Refining a minibinder against GrpE

A glycine set in the middle of a helix was the most distinctive residue of this site on GrpE, a protein from the Parcubacteria group. With no side chain, it left a low spot among its larger, mostly nonpolar neighbors. The starting binder was a 71-residue miniprotein that faced the site with two helices and the loop between them.

Target sequence, possibly a single domain: MEEPNQNIQNSGGNENEAEKKLAECEAKRDEYLAGWQRAKADFLNYKKDELRRLQEFARYGNEELMRDLLGILDSFDLGISALEKMGPVEKGIYIIRGQTEEILRRYGVQKIEMQSHALFDPTVHEAVGEVESEEPPGTVLEEVSPGYRLHEKVLRPARVKIAKGKNVE

Starting binder: MRRRRRLRLTRAQQRFFEQYERRGEGDDDDEIELPEGFTSSDFLATILYMLDDVLDRHRDRIRRFLRRFRL

A model of the two together, with the target as the first chain:
Amino acid sequence: MEEPNQNIQNSGGNENEAEKKLAECEAKRDEYLAGWQRAKADFLNYKKDELRRLQEFARYGNEELMRDLLGILDSFDLGISALEKMGPVEKGIYIIRGQTEEILRRYGVQKIEMQSHALFDPTVHEAVGEVESEEPPGTVLEEVSPGYRLHEKVLRPARVKIAKGKNVE
Amino acid sequence: MRRRRRLRLTRAQQRFFEQYERRGEGDDDDEIELPEGFTSSDFLATILYMLDDVLDRHRDRIRRFLRRFRL
Repeated sequence: MEEPNQNIQNSGGNENEAEKKLAECEAKRDEYLAGWQRAKADFLNYKKDELRRLQEFARYGNEELMRDLLGILDSFDLGISALEKMGPVEKGIYIIRGQTEEILRRYGVQKIEMQSHALFDPTVHEAVGEVESEEPPGTVLEEVSPGYRLHEKVLRPARVKIAKGKNVE
Repeated sequence: MRRRRRLRLTRAQQRFFEQYERRGEGDDDDEIELPEGFTSSDFLATILYMLDDVLDRHRDRIRRFLRRFRL
């Protein structure tokens, strides 16, 4: 069953009918304009939400990219170490490694600095072994692999060996 | 969009790259064994290959995100 639309032309053909049609046309125009303005507002809000998501993706993607680039730094360290066993390494390779680390620093990636005799801090260190030492138990003795942070966030901890302490006997 | 040439590794470079990829799976006492005649140029070429791969993955992540951003 189909509901009929309002039959506006049911009246006789007087001039009042023309004014009635004009008023209805203007009302529909205003209705469509309001609808278009609402749709425009919704689109602008959608665009703003997508810009926010893009900004979050750039921040998130930057972190993942930085982790991947730390792998490249590891490749430098491993390859340089191996090349040094075969003979002198070209100075340019050390320079490029330094420039790579400096670029990472400009993007907020910094090495977790190791201070002599510092105590183990589980927020920035990962203990991978204990070594007998005269130092107090828990003293960081050796950096096995470097750690890095992106601003305040630890991307990977420094892997360290810590003091075991002395036997009483 | 311009097509980039895919970097190719020589056998020596490939061998270094494969050892690097396995470094966390085996005995930590294993050293990377460099092929005879491996040079600083071979090393840099391998680094460039790794960088190209990293940048490809990052570009793919951005591209997938932008596809969801339809307007």

All structures and outcomes here came from computer prediction, and none from an assay. Each round was compared with the parent, meaning the best design up to that point, and every substitution was made in the binder.

Round 1. F38W was predicted to impair binding. The binder's Phe38 sat in the loop and only grazed target Leu83 and Met86, yet with tryptophan there the complex could not be modelled with confidence. The larger ring may have disturbed the loop, but no reliable contacts were available to show it. The parent was kept.

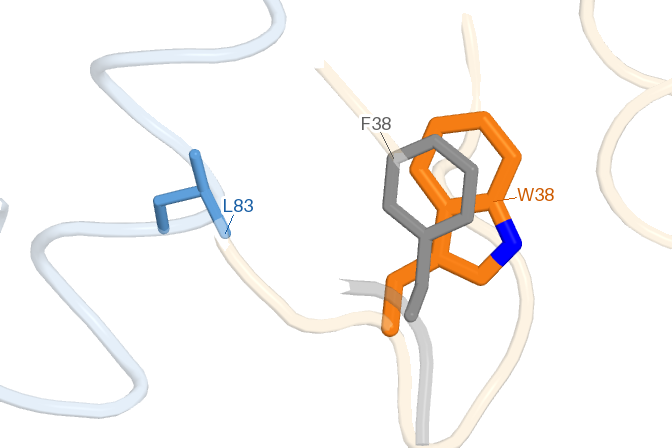
F38W beside target Leu83, with the old side chain in gray, the new one in orange and the target's residues in blue. In every panel, a dashed line is a polar contact in that particular model; a bond that most other predictions lack is treated as absent in the text.

Round 2. S40A+I47T+L66I seemed to hurt predicted binding badly and was dropped. All three positions lay in the binder's second helix, where Ile47 had packed against target Ser75 and Phe76, Ser40 had brushed Leu83, Glu90 and Ile93, and Leu66 had no steady partner. The variant gave no trustworthy pose. A small, polar threonine would cover Phe76 poorly, making I47T a plausible cause, though it was not tested alone.

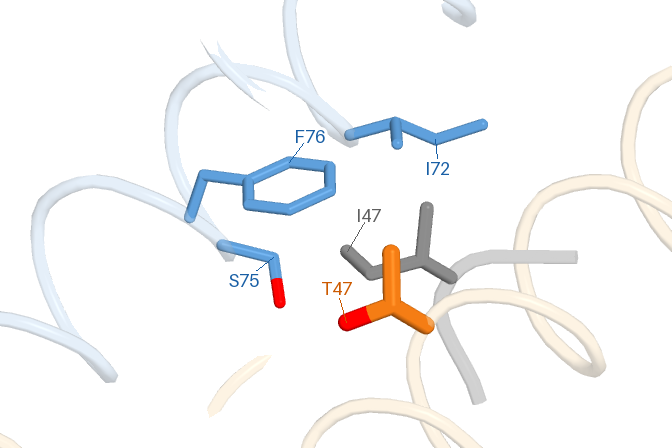
I47T with target Ile72, Ser75 and Phe76.

Round 3. The Y20L variant was expected to bind far more tightly than the parent, and replaced it. Tyr20, in the binder's first helix, had hydrogen-bonded to the backbone of target Gly71 and lain against Asp74, Ser75 and Leu78. Leucine kept only the packing on Ser75 and Leu78. Elsewhere, binder Ile32 shifted from target Leu78 to Ala82, and binder Phe43 lost touch with Ser75. The gain came despite a lost hydrogen bond, suggesting that a compact aliphatic side chain fitted here better than a polar ring.

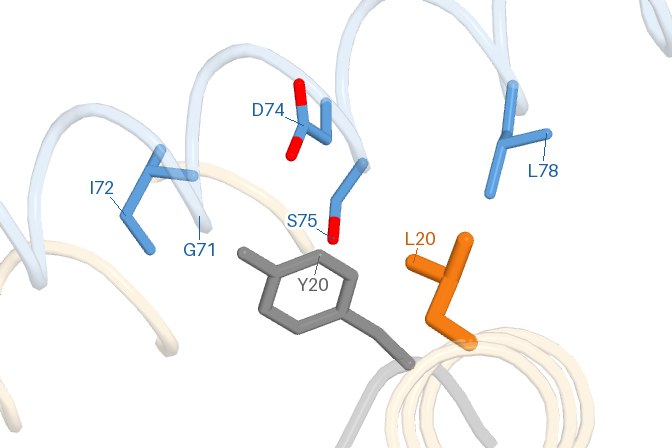
Y20L with target Gly71, Ile72, Asp74, Ser75 and Leu78.

Round 4. S40Q was a probable wash in the prediction, so the parent stayed. The binder's Ser40 had rested on target Ile93 alone. The longer glutamine also reached Leu83, Val89 and Glu90 and hydrogen-bonded to the backbone of Pro88 and Glu90, while binder Phe43 picked up Ile80. Ordering a flexible side chain and stripping water from its amide may have cost as much as the new contacts returned.

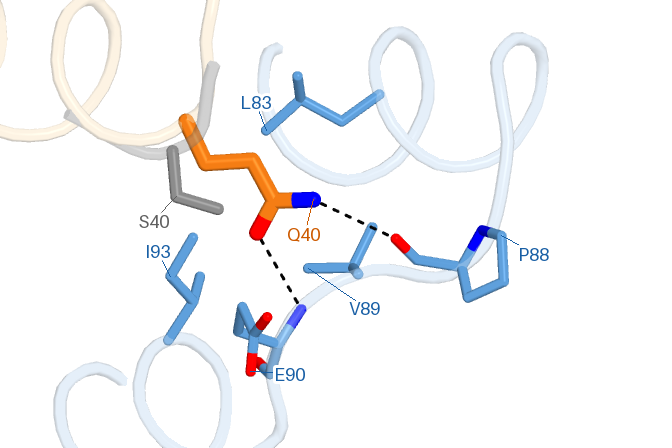
S40Q with target Leu83, Pro88, Val89, Glu90 and Ile93.

Round 5. A12P+G26E matched the parent in predicted binding and was not kept. Both positions belonged to the binder's first helix, and neither held a steady contact with the target before or after. Even proline, which often disrupts helices, was tolerated, perhaps because it lay away from the binding face.

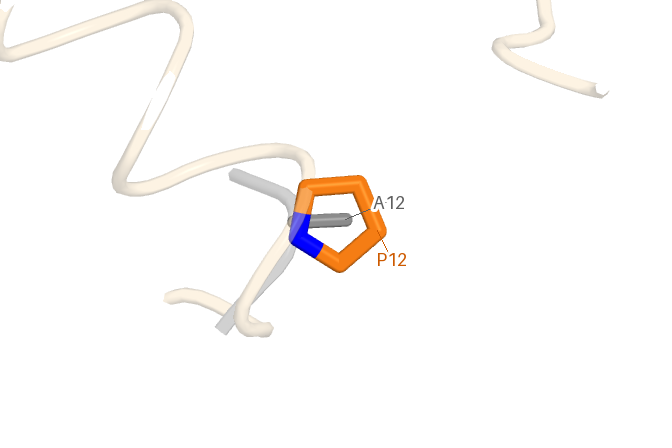
A12P, with no target residue near enough to be drawn.

Round 6. Introduced into the parent, S40I+R61N produced no net change in computed binding and was set aside. Isoleucine at binder position 40 leaned on target Ile93 just as serine had. The shorter Asn61 gave up the packing that the binder's arginine had made against target Glu64. Unless the two effects cancelled, neither the added bulk nor the lost contact mattered much.

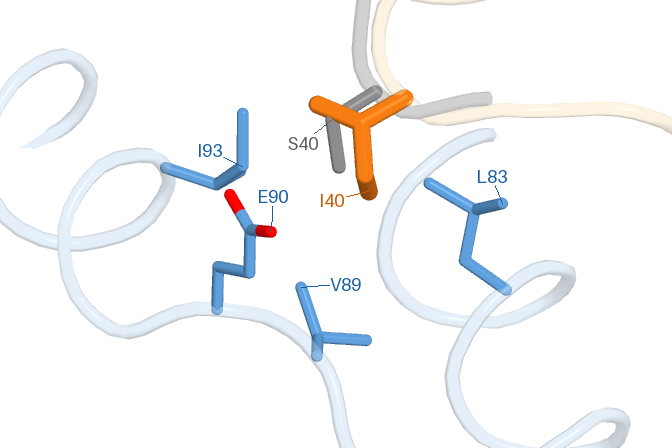
S40I with target Leu83, Val89, Glu90 and Ile93.

Round 7. I32V+V54F severely impaired predicted binding, and the parent stood. In the binder's second helix, Val54 had sat against target Asp68 and Ile72, and phenylalanine spread further, onto Leu65 and Leu69. In the loop, Val32 touched target Leu78 where isoleucine had touched Ala82. Binder Phe43 gained Ile80, while Ile47 lost Ser75. The bulky ring may have pushed the helix out of position, although the smaller loop residue could also have contributed.

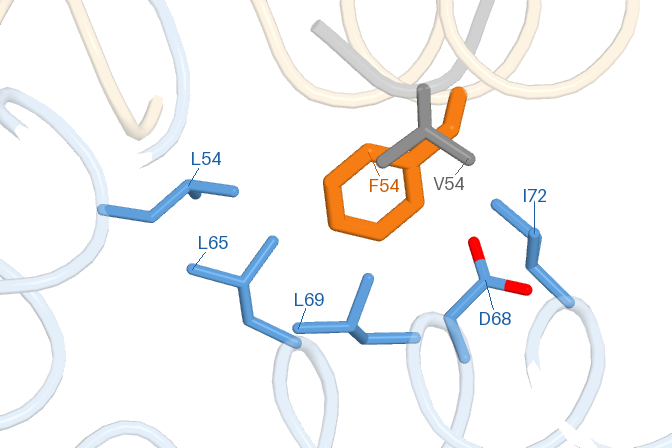
V54F with target Leu54, Leu65, Asp68, Leu69 and Ile72, the old binder laid onto the new pose.

Round 8. G24K+E31D+F65Y appeared to help binding in the model, and all three were carried forward. Binder Gly24 had made no steady contact, whereas lysine reached from the first helix to hydrogen-bond with target Ser75. The shorter Asp31 lost the salt bridge that glutamate had formed with target Lys85, and Tyr65 lay against target Phe57 as phenylalanine had. Binder His58 also gained a hydrogen bond to Asn62. Lysine offered an attractive explanation, since it also favors a helix more than glycine does, but the gain belonged to the set.

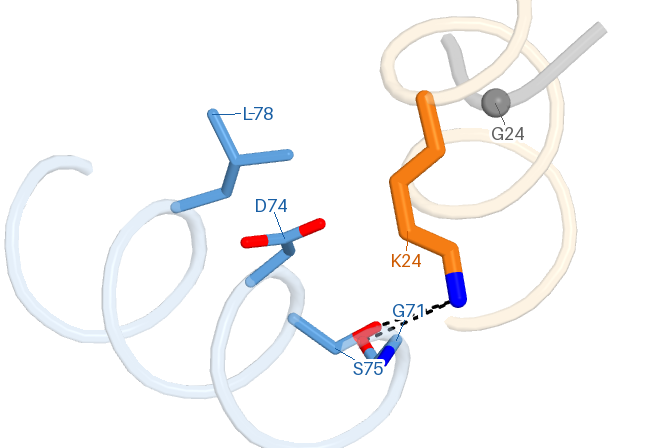
G24K with target Gly71, Asp74, Ser75 and Leu78.

Round 9. S40Q, tried on the new parent, was expected to bind about as well as that parent and was not retained. Glutamine again extended beyond target Ile93 to Leu83, Val89 and Glu90, with hydrogen bonds to the Pro88 and Glu90 backbone. Binder Phe43 gained Ile80 and Phe69 gained Arg53, while Leu44 lost Ile96. In both backgrounds, a fuller set of contacts at this edge brought no predicted benefit.

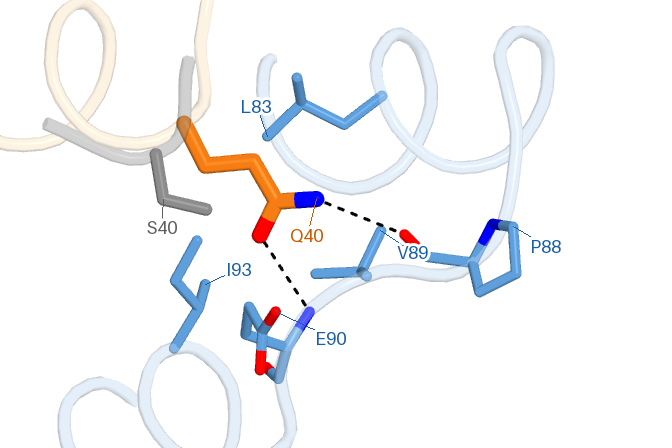
S40Q with target Leu83, Pro88, Val89, Glu90 and Ile93.

Round 10. F16E+R57S+F69L was a probable impairment by the prediction, and was discarded. The binder's Phe16 had covered target Gly79, which glutamate scarcely reached. Ser57 lost the arginine's salt bridge to target Asp68, and Leu69 lost a faint contact with Glu50. Binder Leu51 settled onto Ile72. A flat ring suits the exposed surface over a glycine better than a carboxylate does, so either that change or the broken salt bridge could have explained the decline.

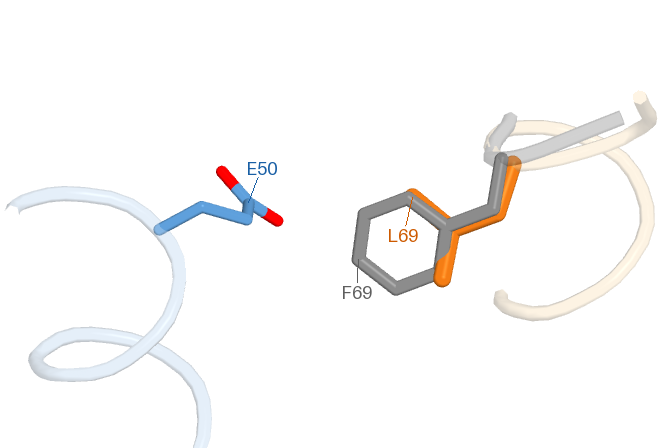
F69L with target Glu50.

Round 11. L51F was on a par with the parent in modelled binding and was left behind. Leucine, in the binder's second helix, had only skimmed target Leu69 and Ile72. Phenylalanine packed against both and reached Thr100, and binder Ser40 gained Glu90. There was apparently room for a ring here, but no reward for adding one.

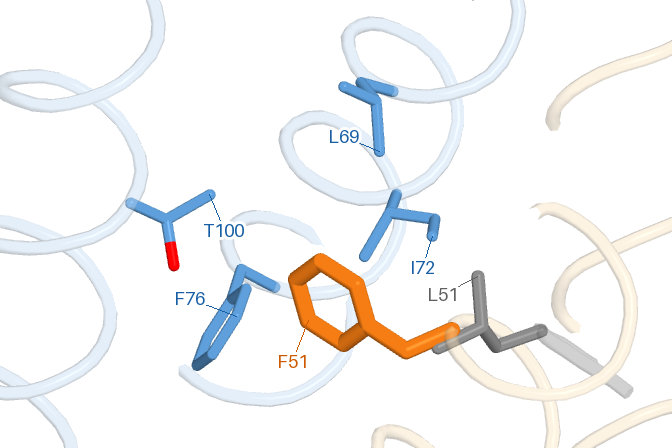
L51F with target Leu69, Ile72, Phe76 and Thr100.

Round 12. R23E produced no net change in predicted binding, leaving the parent in place. The binder's Arg23 had formed a salt bridge with target Asp74 in the starting design, but by now it simply lay against Leu78. Glutamate loosened that contact, and binder His58 lost its hydrogen bond to Asn62. Tolerance of a charge reversal suggested that position 23 contributed little in this parent.

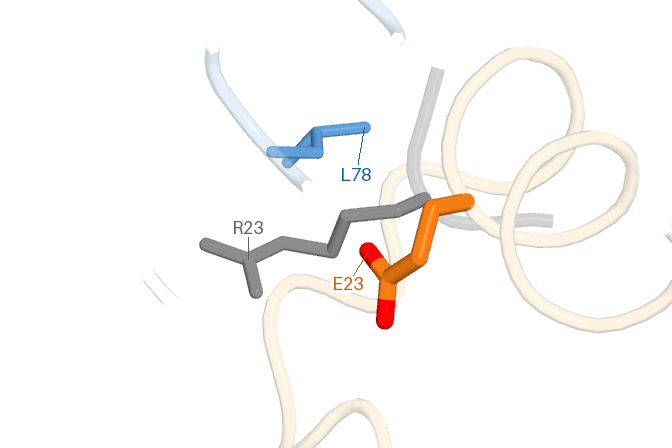
R23E with target Leu78.

Round 13. K24P+L34M+F43W sharply weakened predicted binding and was rejected. Binder Pro24 lost the lysine's hydrogen bond to target Ser75. Met34 kept the leucine's partners, Ala82, Leu83 and Met86, and Trp43 kept the phenylalanine's, Phe76, Gly79, Leu83 and Ile93. However, binder Ser40 and Leu44 both came away from Ile93, and Leu44 from Ile96 too, while Leu51 gained Ile72. Tryptophan may have propped the second helix off the target, or proline may have distorted the first.

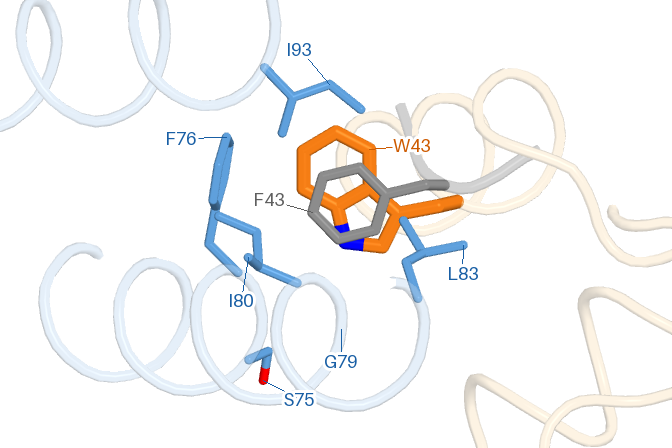
F43W with target Ser75, Phe76, Gly79, Ile80, Leu83 and Ile93.

Round 14. L20H+H58L+R61L seemed very damaging to computed binding, so the parent remained. Binder His20 hydrogen-bonded to target Ser75 and touched Ile72, but abandoned Leu78. Leu58 stayed on target Leu65 without the histidine's hydrogen bond to Asn62. Leu61 lost both the packing on Glu64 and a salt bridge that arginine had by then formed with Asp68. Binder Phe16 slid from Gly79 to Ser75, Ile32 left Ala82 and Leu34 left Met86, while Phe43 and Leu51 gained contacts. A polar ring at position 20 may again have fitted poorly, but the other losses confounded that reading.

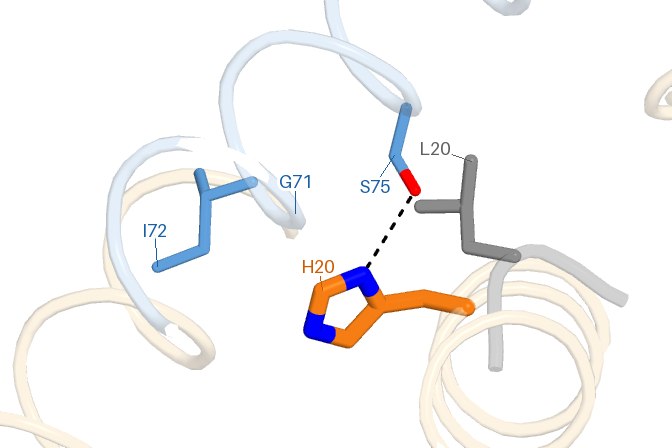
L20H with target Gly71, Ile72 and Ser75, the old binder laid onto the new pose.

Round 15. The L34V+Y65R variant was predicted to bind more tightly and became the parent. In the binder's loop, the smaller Val34 still met target Ala82, Leu83 and Met86. Arg65 exchanged the tyrosine's packing on target Phe57 for a hydrogen bond to the Gly61 backbone. Binder Ser40 gained Glu90 and Phe43 gained Ile80, while Leu20 lost Ser75 and Met50 lost Ile72. A closer-fitting loop or a positive charge near the acidic stretch of the target could have helped, and the round did not separate them.

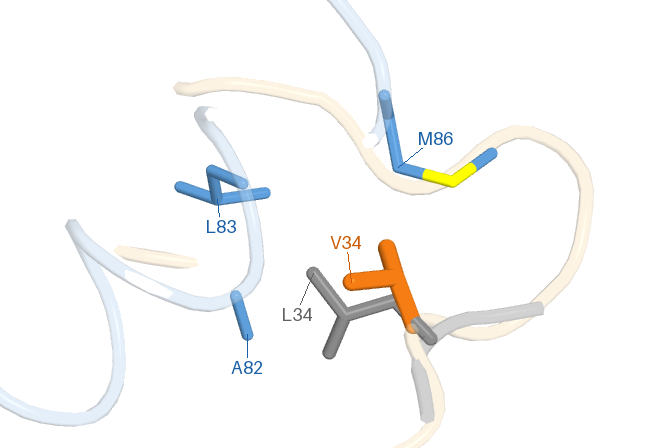
L34V with target Ala82, Leu83 and Met86.

Round 16. F38E+F43L was a probable large impairment in the model and was not kept. Binder Glu38 remained marginal to target Leu83, as phenylalanine had been. Leu43 held Gly79, Ile80 and Leu83 but no longer reached Phe76 or Ile93. Binder Phe16 also lost Gly79, while Met50 regained Ile72. Leucine was probably too small to span this nonpolar patch, although round 1 warned against assuming that position 38 was harmless to change.

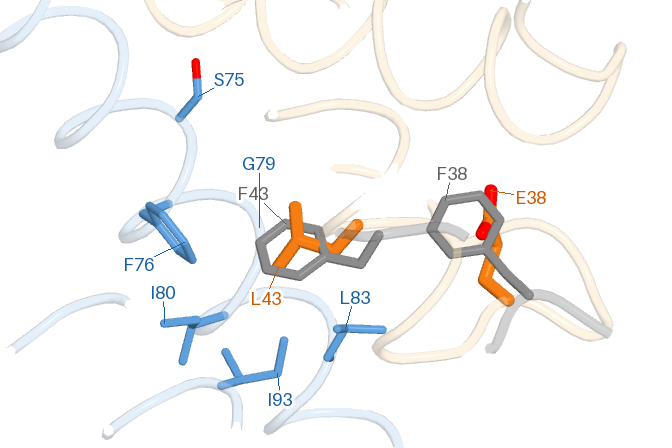
F43L+F38E with target Ser75, Phe76, Gly79, Ile80, Leu83 and Ile93.

Round 17. K24E+I47N+R61H fell far below the parent in predicted binding and was dropped. Binder Glu24 kept a hydrogen bond to target Ser75, but lost the lysine's bond to the Gly71 backbone and its packing on Asp74. Asn47 touched Phe76 but no longer Ser75, and His61 lost both Glu64 and Asp68. Binder Leu20 gained Ser75 and Leu44 gained Phe76, while Ile32 lost Leu78 and Ser40 lost Glu90. A negative charge near Asp74, an amide against Phe76 and a broken salt bridge were all plausible causes.

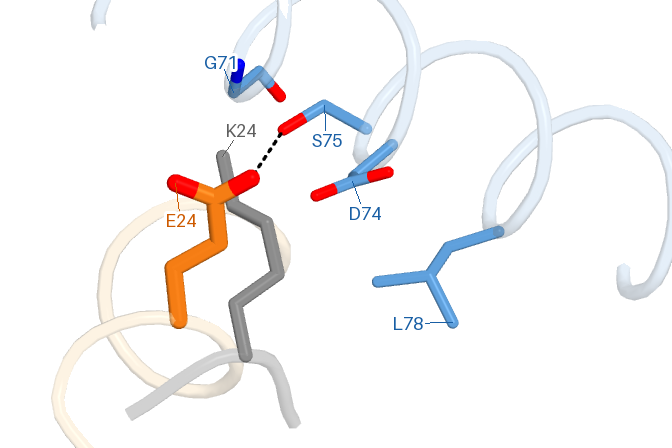
K24E with target Gly71, Asp74, Ser75 and Leu78.

The best design was the parent from round 15, which differed from the start by Y20L+G24K+E31D+L34V+F65R. It was predicted to bind far better than the start, with a confidently modelled interface. In it, binder Asp31 formed a salt bridge with target Lys85.

Final binder: MRRRRRLRLTRAQQRFFEQLERRKEGDDDDDIEVPEGFTSSDFLATILYMLDDVLDRHRDRIRRRLRRFRL

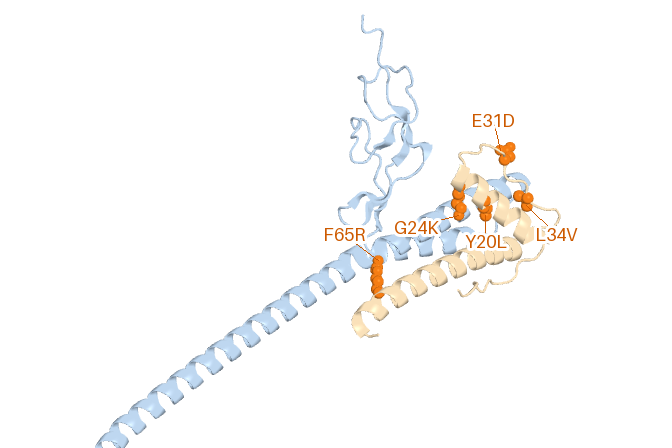
The final complex, with the target in pale blue, the binder in pale orange and the side chains that differ from the start as orange spheres.

The predictions favored a nonpolar core of well-matched size around target Gly79. Binder Phe43 spanned Phe76 to Ile93, Phe16 covered the glycine, Ile47 lay on Ser75 and Phe76, and Val34 met Ala82, Leu83 and Met86. The clearest single preference was leucine over tyrosine at binder position 20, against target Leu78. Along the more acidic stretch, the favored design carried basic side chains: Lys24 by target Asp74 and Ser75, Arg57 and Arg61 at Asp68, and Arg65 at the Gly61 backbone.

The predictions argued against tryptophan at binder position 38. They also disfavored sets that resized Phe43, made positions 16 or 47 polar, enlarged Val54, or put proline or glutamate at 24, though none of those substitutions was isolated. Extra contacts at positions 40 and 51 brought no predicted gain, so a good fit in the core appeared to matter more than a wider footprint.